# Residue replacements in a minibinder for release factor glutamine methyltransferase

The binder covers a patch of bacterial release factor glutamine methyltransferase where largely hydrophobic strands are bordered by loops and a helix. The loops offer exposed backbone groups, and the helix presents an arginine. All structures here are predictions, and every effect on binding is computed from them, not measured.

Target sequence: MKLGALYRELRDALRRAGVDTPELDARMLTADAAGLSPGDIVLREDAEVDPAREALARAHVAARCGGTPVGRILGRREFWGLELSLSPATLEPRPDTETLVEAVLARAGGEAAPVLADIGTGSGAIAIAVLTALPEACAVATDISLEALATARANALRHGVDGRMLFVQGSYGAPLGAGFDWIVSNPPYIASAEVDRLAREVREHDPRRALDGGADGLDAYRAIVPAARHSLRPGGRLAVEIGADQGAEVAELMAENGFFDVEIIRDLAGRPRVVSGCRAR

Starting binder, 70 residues: MSKRELLEEAVREVRKRREKPRSIYRKDGVFVLIDEDGNIYANLNGLALAKGYPSVDEAFEALLREARRR

Here is the predicted structure of the unmutated complex.
């Protein structure tokens, strides 16, 4: 059948299943099954799709209707315009996390060759995005999971930034030494009781350690903030993603640990998303 | 300079400051971190160690093993 007709059938199936973004999801799933790009759905709608590829597209959409996220079906996700491979050990990078990348890039303009640490790097999304935008930057990507670090290394190679990265196994509080210009993290920040109430597609497909921030959602920040104070150079900056209700508490934690110029940065929807602070002497 | 000598120089430069040791060296495609446990992480022009090593000799032998896997 024709590509455009297959797309519209599968889009309508996703609409009937109540998927939040049926047009986008159908474009991605149909194009992947057909061996084409999502743009080809528009540009090549009269292309013929053979029966085997048609069956694969229907299988993709059936999985999506059953609650499997698109990124898990494809084993990859777009973040900051970069295609990233995913693994079971990595969180699927969310669009909201691009606010952290923007916050770093907006504030990094004076540094010729910054060195940053990405704590809990997962798929490498944040570090890779920053290094793509800052050709002279280097990064140390840390994660407790060796599988996550292998995924991040493969993504770094894919995007040509692996020559400017190191991959270090470590927890959120692990000592990295000193002299960093930037430390960034999207740590787990959801309260433990709330993790069990998450939508099935998040709870069942992302690793719990990537979501669970302890009883009050702040455990990772309590490890990261003092460790970052130690590892940053004087005048270096910490930036962390937060849950929308955590801005004041994370900002206070930074102030208590000798950070100044602490600010809460909002995403495009106006919600608090990032807290940034500068290390005092 | 040989790749071994580049690694040795990088490690020496990182260790040079005794009061507040700088953990990071970056120059001409050499990127080295020495963590607070003394483990050496290195990337020589895209040839990266998969973990930290306690000495230059071990780190360089691991880099040679990584090169052979390619």
């Amino acid at each position: 059948m024709k590509l455009g007709a297959l797309y519209r059938e599968l889009r309508d199936a996703l609409r009937r299943a109540g998927v939040d973004t049926p047009e986008l999801d159908a474009r991605m799933l149909t194009a992947d099954a057909a061996g084409l790009s999502p743009g080809d759905i528009v540009l090549r709608e009269d292309a013929e799709v053979d029966p085997a590829r048609e069956a694969l597209a229907r299988a993709h959409v059936a999985a999506r209707c059953g609650g499997t996220p698109v990124g898990r079906i494809l084993g990859r996700r777009e973040f900051w315009g970069l295609e990233l491979s995913l693994s079971p050990a990595t969180l699927e990078p969310r669009p909201d996390t691009e606010t952290l990348v923007e916050a770093v890039l907006a504030r990094a303009g004076g540094e010729a060759a910054p060195v940053l640490a990405d704590i809990g790097t997962g798929s490498g999304a944040i570090a890779i995005a920053v290094l793509t935008a800052l050709p002279e930057a280097c990064a140390v990507a840390t994660d407790i999971s060796l599988e996550a670090l292998a995924t991040a290394r493969a993504n770094a190679l894919r995007h040509g930034v692996d020559g400017r990265m190191l991959f270090v196994q470590g927890s959120y509080g692990a000592p990295l030494g000193a002299g960093f210009d930037w430390i960034v993290s999207n740590p787990p920040y959801i309260a433990s009781a709330e993790v069990d109430r998450l939508a099935r597609e998040v709870r069942e497909h992302d690793p719990r350690r990537a979501l669970d921030g302890g009883a009050d959602g702040l455990d990772a920040y309590r490890a990261i903030v003092p460790a970052a104070r130690h590892s940053l150079r004087p005048g270096g900056r910490l930036a962390v993603e937060i849950g929308a209700d955590q801005g004041a508490e994370v900002a206070e934690l930074m102030a208590e640990n000798g950070f100044f110029d602490v600010e809460i940065i909002r995403d495009l929807a106006g919600r608090p998303r990032v807290v940034s602070g500068c290390r005092a002497r | 300079m040989s790749k071994r000598e580049l690694l040795e120089e990088a490690v020496r430069e990182v260790r040079k400051r005794r009061e507040k040791p700088r953990s990071i060296y970056r120059k001409d495609g050499v990127f080295v971190l020495i963590d607070e446990d003394g483990n050496i992480y290195a990337n020589l022009n895209g040839l990266a160690l998969a973990k930290g090593y306690p000495s230059v000799d071990e780190a360089f032998e691991a880099l040679l093993r990584e090169a052979r896997r390619r």

The binder initially lays I24, F31, L33 and Y41 against the target's strands, while S23, R26 and N43 hydrogen-bond to target loops. Each candidate is compared with the parent sequence, the best design up to that point.

## I24S, F31M and A42S

The candidate combining I24S, F31M and A42S underperforms by a large margin in silico. No reliable binding arrangement emerges, so its new contacts are unknown. In the parent, I24 rests against target V115 and F180, F31 fills a broad site around target C138 and L166, and A42 only grazes L166. Lost hydrophobic contact is a plausible cause, but the three effects cannot be separated.

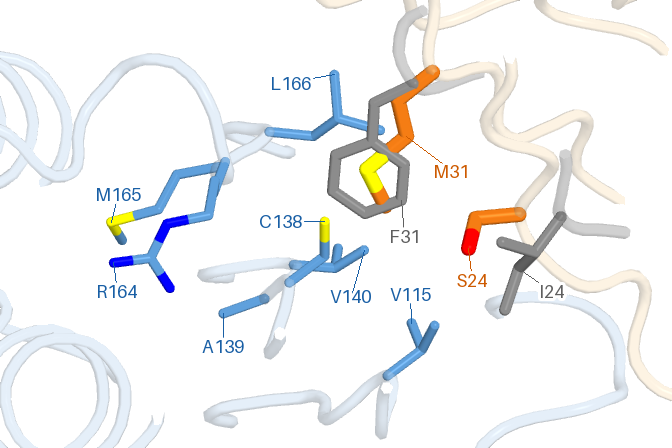
F31M and I24S overlaid on the parent pose near target V115, C138 and L166, with old side chains gray, new ones orange and target residues blue. The close-ups each come from a single predicted structure, whose polar contacts are dashed; only those that persist from model to model count as bonds in the text.

## I24H

I24H, on the binder's first strand, outperforms the parent in silico. Histidine keeps isoleucine's contacts with target V115 and F180 and adds a hydrogen bond to the G179 backbone. A ring with polar nitrogens seems suited to this boundary between hydrophobic surface and exposed loop. H24 is carried forward.

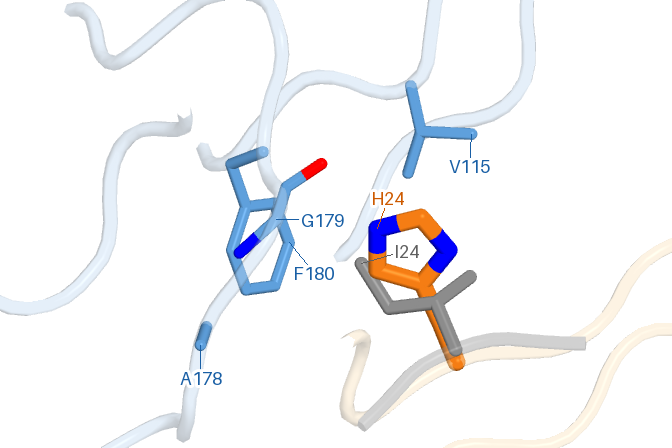
I24H beside target V115, G179 and F180.

## F31V

With F31V on the second strand, the candidate underperforms severely in silico. Phenylalanine reaches target V115, C138, A139, V140, R164, M165 and L166, whereas valine reaches only L166. The small side chain apparently leaves most of this site unfilled, and F31 stays.

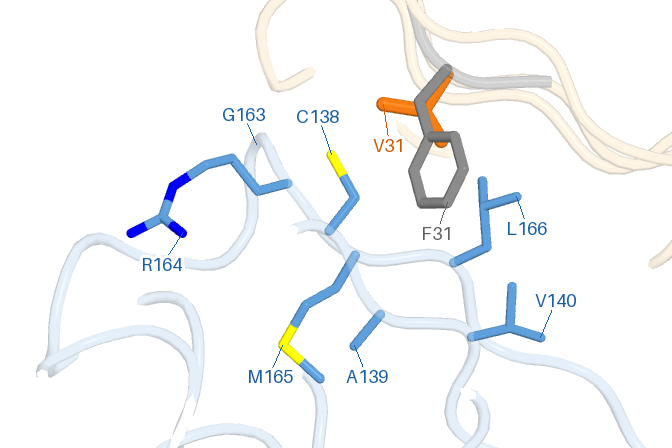
F31V among target C138, A139, V140, R164, M165 and L166.

## Y41S

Y41S, on the third strand, underperforms in silico. Tyrosine covers target L166 and V168, but serine retains only L166 and is probably too small and polar for this surface. Elsewhere, binder H24 loses some contact with target G179, and binder R69 approaches the similarly charged target R153.

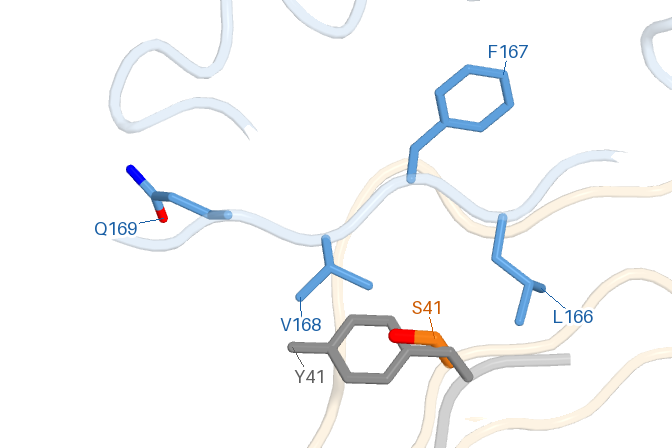
Y41S near target L166 and V168.

## N43Q

The conservative replacement N43Q underperforms the parent in silico. Both amides hydrogen-bond to the backbone of target D162 and M165 and touch G163, so the contacts do not explain the loss. The extra methylene may add flexibility or strain.

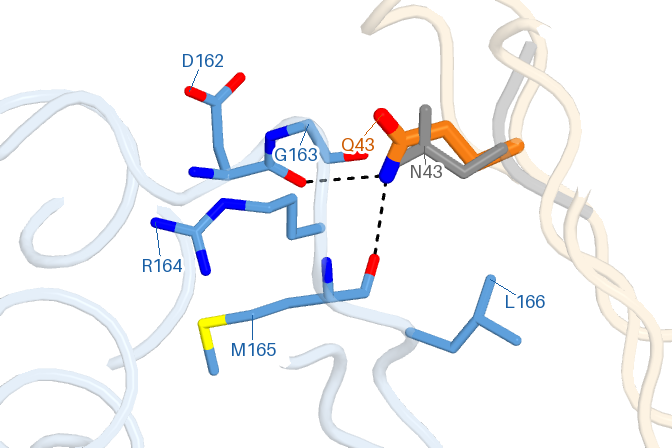
N43Q beside target D162, G163 and M165.

## S23D, E36D and L49F

Together, the loop replacements S23D, E36D and L49F underperform heavily in silico. D23 keeps serine's bonds to target A178 but loses the one to the L176 backbone. D36 still bonds to target H230, while its contacts with the P175–G177 loop rearrange. F49 trades a glancing contact with target R153 for one with F167, and binder H24 loses target F180. No single cause can be assigned.

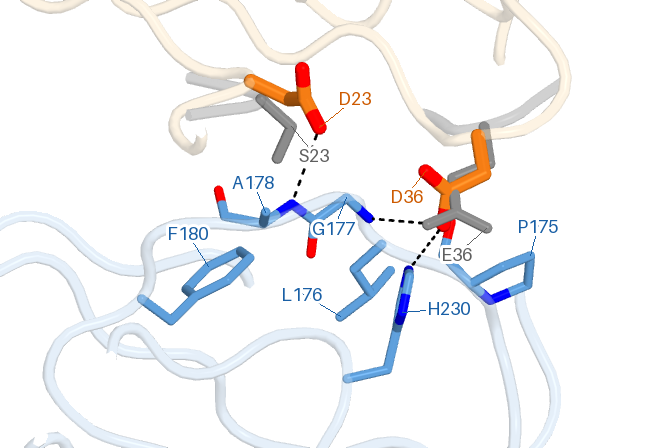
E36D and S23D near target P175, L176, G177, A178 and H230.

## R26E, F31V and L33V

R26E, F31V and L33V give a candidate that underperforms sharply in silico. Its placement on the target is too uncertain to interpret. The parent's R26 bonds to the target E136 backbone and touches C138, while L33 meets target V140. F31V is very costly alone and could account for this result, leaving the other two replacements unresolved.

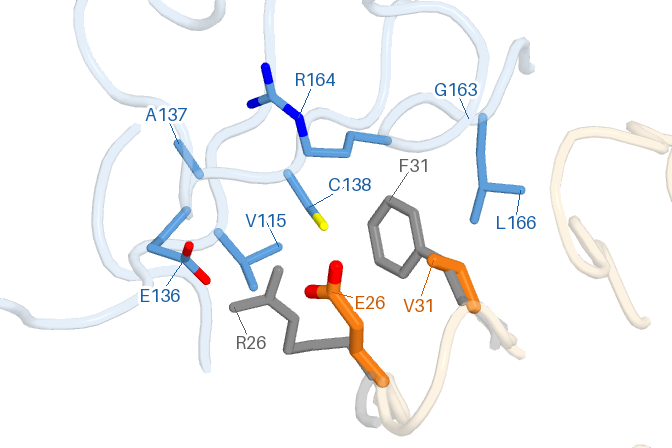
F31V and R26E overlaid on the parent pose near target E136, C138, R164 and L166.

## P21G

In silico, P21G outperforms the parent. Proline in this binder loop only brushes target A178 and G179, while glycine forms a backbone-to-backbone hydrogen bond with G179. Glycine has the amide hydrogen that proline lacks and greater freedom to turn, either of which could help. Binder D35 also gains contact with target L176, although H24 loses F180. G21 joins the parent sequence.

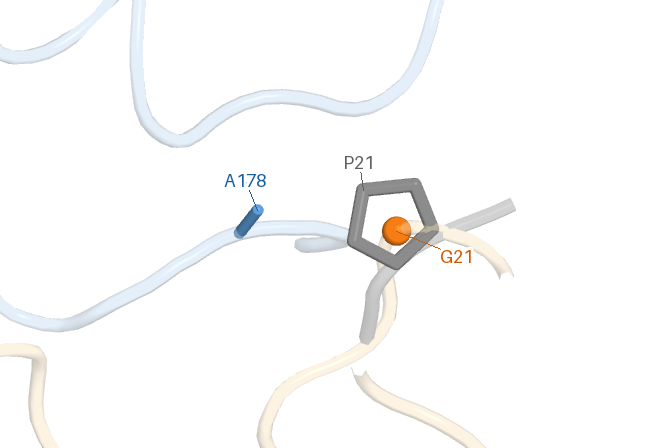
P21G near target A178.

## A50V

The loop replacement A50V underperforms in silico. Alanine lies just within reach of target R153 and F167, whereas valine contacts L146 instead. Other contacts shift in both directions: binder A48 gains target F167, for example, while F31 loses V115 and Y41 loses L166. Branching close to the backbone may fit awkwardly here.

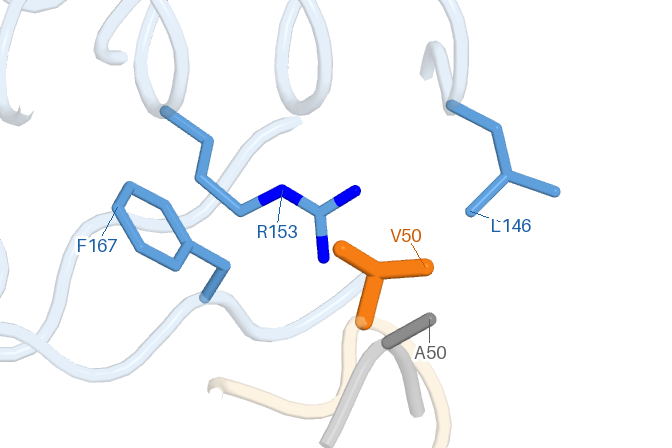
A50V near target L146, R153 and F167.

## H24I, E36D and N43R

Combining H24I, E36D and N43R makes the candidate underperform substantially in silico. I24 gives up the hydrogen bond to target G179, reversing an earlier gain, and D36 keeps its bond to target H230. R43 retains the backbone bonds and adds a salt bridge to target D162, but also brings positive charge near R153. The new salt bridge is not enough to rescue this combination.

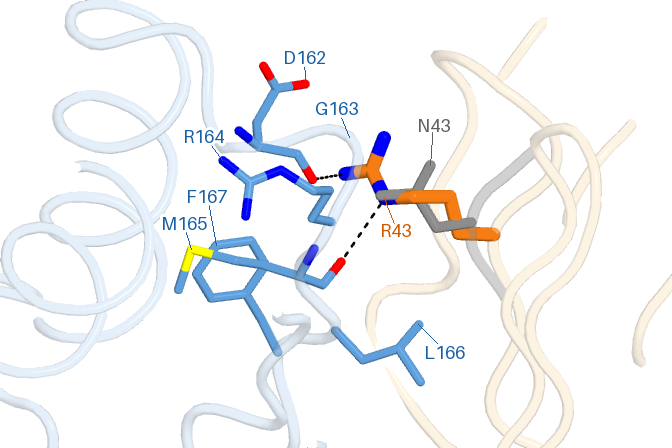
N43R beside target D162, G163 and M165.

## R22N, D35T and A50L

The candidate carrying R22N, D35T and A50L outperforms the parent in silico. N22 remains marginal to target A178 and G179, and T35 touches target L176 as aspartate does. L50 turns alanine's faint contacts into packing against target L149, A150, R153 and F167. Leucine branches farther out than valine, which may let it reach this patch. It is the most visible change, though its contribution is not isolated. All three replacements are carried forward.

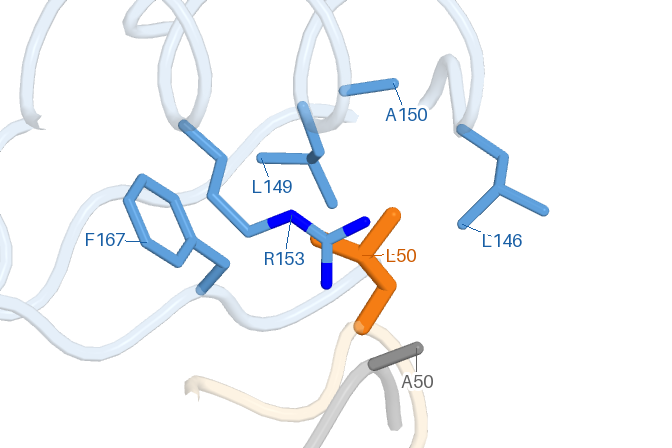
A50L among target L149, A150, R153 and F167.

## R26I

R26I performs on a par with the parent in silico. Arginine by now contacts only target C138, and isoleucine does the same, suggesting that the positive charge is dispensable. Binder H24 loses packing with target G179 and F180 at no evident net cost. The parent keeps R26.

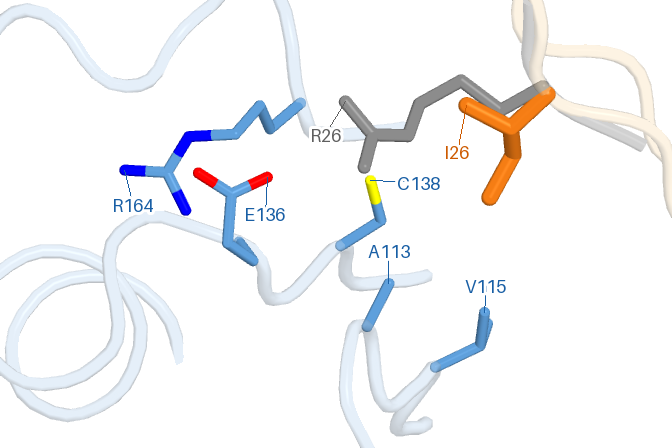
R26I beside target C138.

## L33Y, A48L and K51E

As a set, L33Y, A48L and K51E underperform in silico. Y33 extends from target V140 to L166, V168, L176 and F180, and bonds to the L176 backbone. L48 touches target R153, L166 and F167 but loses alanine's backbone hydrogen bond to R153. Neither residue at binder position 51 makes a lasting contact. Binder H24 and T35 lose packing, so the added bulk may displace neighbours.

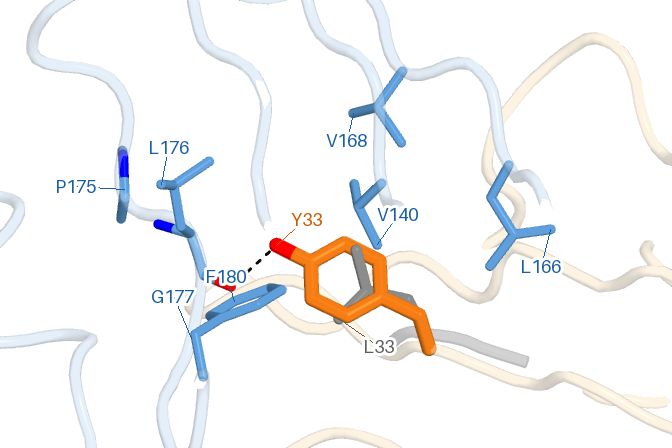
L33Y among target V140, L166, V168, L176 and F180.

## Y41F

Y41F matches the parent in silico. Both rings lie against target V168. Given the loss with serine, the hydrophobic ring appears to matter more than the hydroxyl. Y41 is retained.

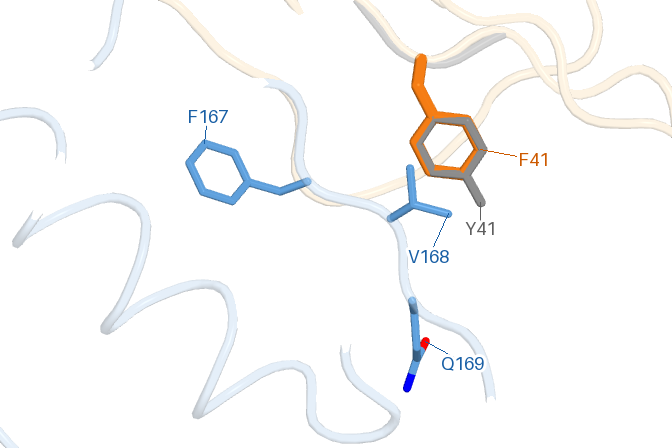
Y41F beside target V168.

## R26S, Y41I and A48D

With R26S, Y41I and A48D, the candidate underperforms in silico. S26 has only a faint hold on target C138, while I41 keeps V168 and adds L166. D48 forms a salt bridge with target R153 but loses the backbone hydrogen bond to it. That bond also disappears with A48L, which hints at its value, although neither replacement is tested alone.

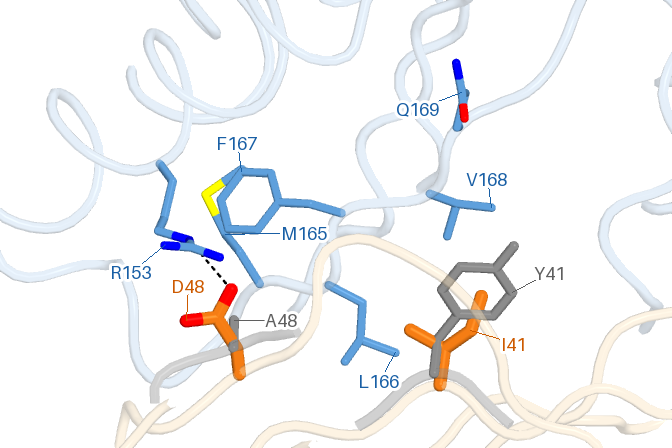
Y41I and A48D near target R153, L166, F167 and V168.

## N43D

N43D underperforms the parent in silico. Aspartate still touches target G163 but loses both bonds to the backbone of D162 and M165. Although similar to asparagine in shape, it has no side-chain amide to donate to backbone carbonyls, and its charge may be unwelcome near D162.

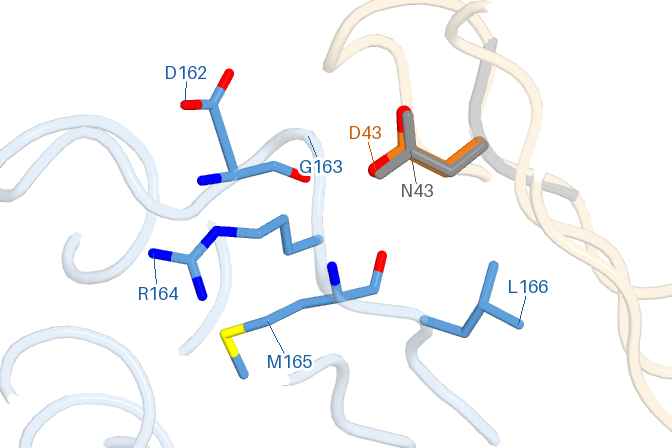
N43D beside target D162, G163 and M165.

## The resulting design and what the target favors

The best design carries P21G, R22N, I24H, D35T and A50L. It greatly outperforms the starting binder in silico, with a confidently predicted interface.

Final sequence: MSKRELLEEAVREVRKRREKGNSHYRKDGVFVLITEDGNIYANLNGLALLKGYPSVDEAFEALLREARRR

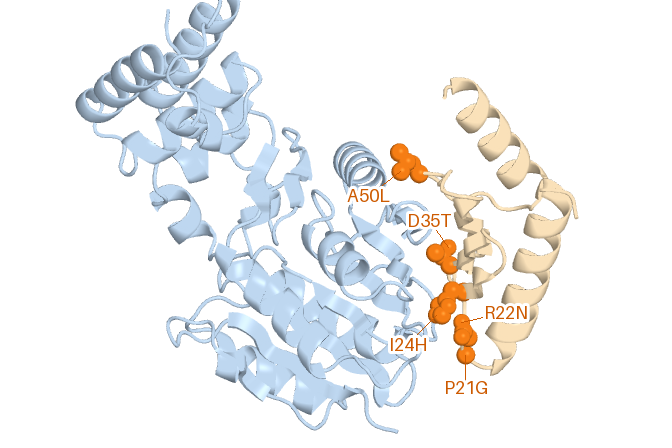
The final complex, with the target pale blue, the binder pale orange and side chains that differ from the start shown as orange spheres.

The predictions favor a large hydrophobic residue, F31, over target C138, A139 and R164–L166, and an aromatic ring at binder position 41 against target V168. Leucine at position 50 appears to suit the patch between the target helix and F167, with support from a combined replacement only.

Around this core, the predictions favor hydrogen bonds to target backbone: G21 and H24 to G179, and the short, neutral N43 to D162 and M165. Binder S23, E36 and A48 bond to target A178, H230 and R153 respectively and are reasonable to keep, though their individual value is untested. Position 26 tolerates isoleucine.

The models disfavor shrinking F31 to valine or Y41 to serine, placing valine at position 50, and lengthening or charging N43. Extra bulk or a new salt bridge is no assurance of better predicted binding when existing hydrogen bonds and packing are lost with it.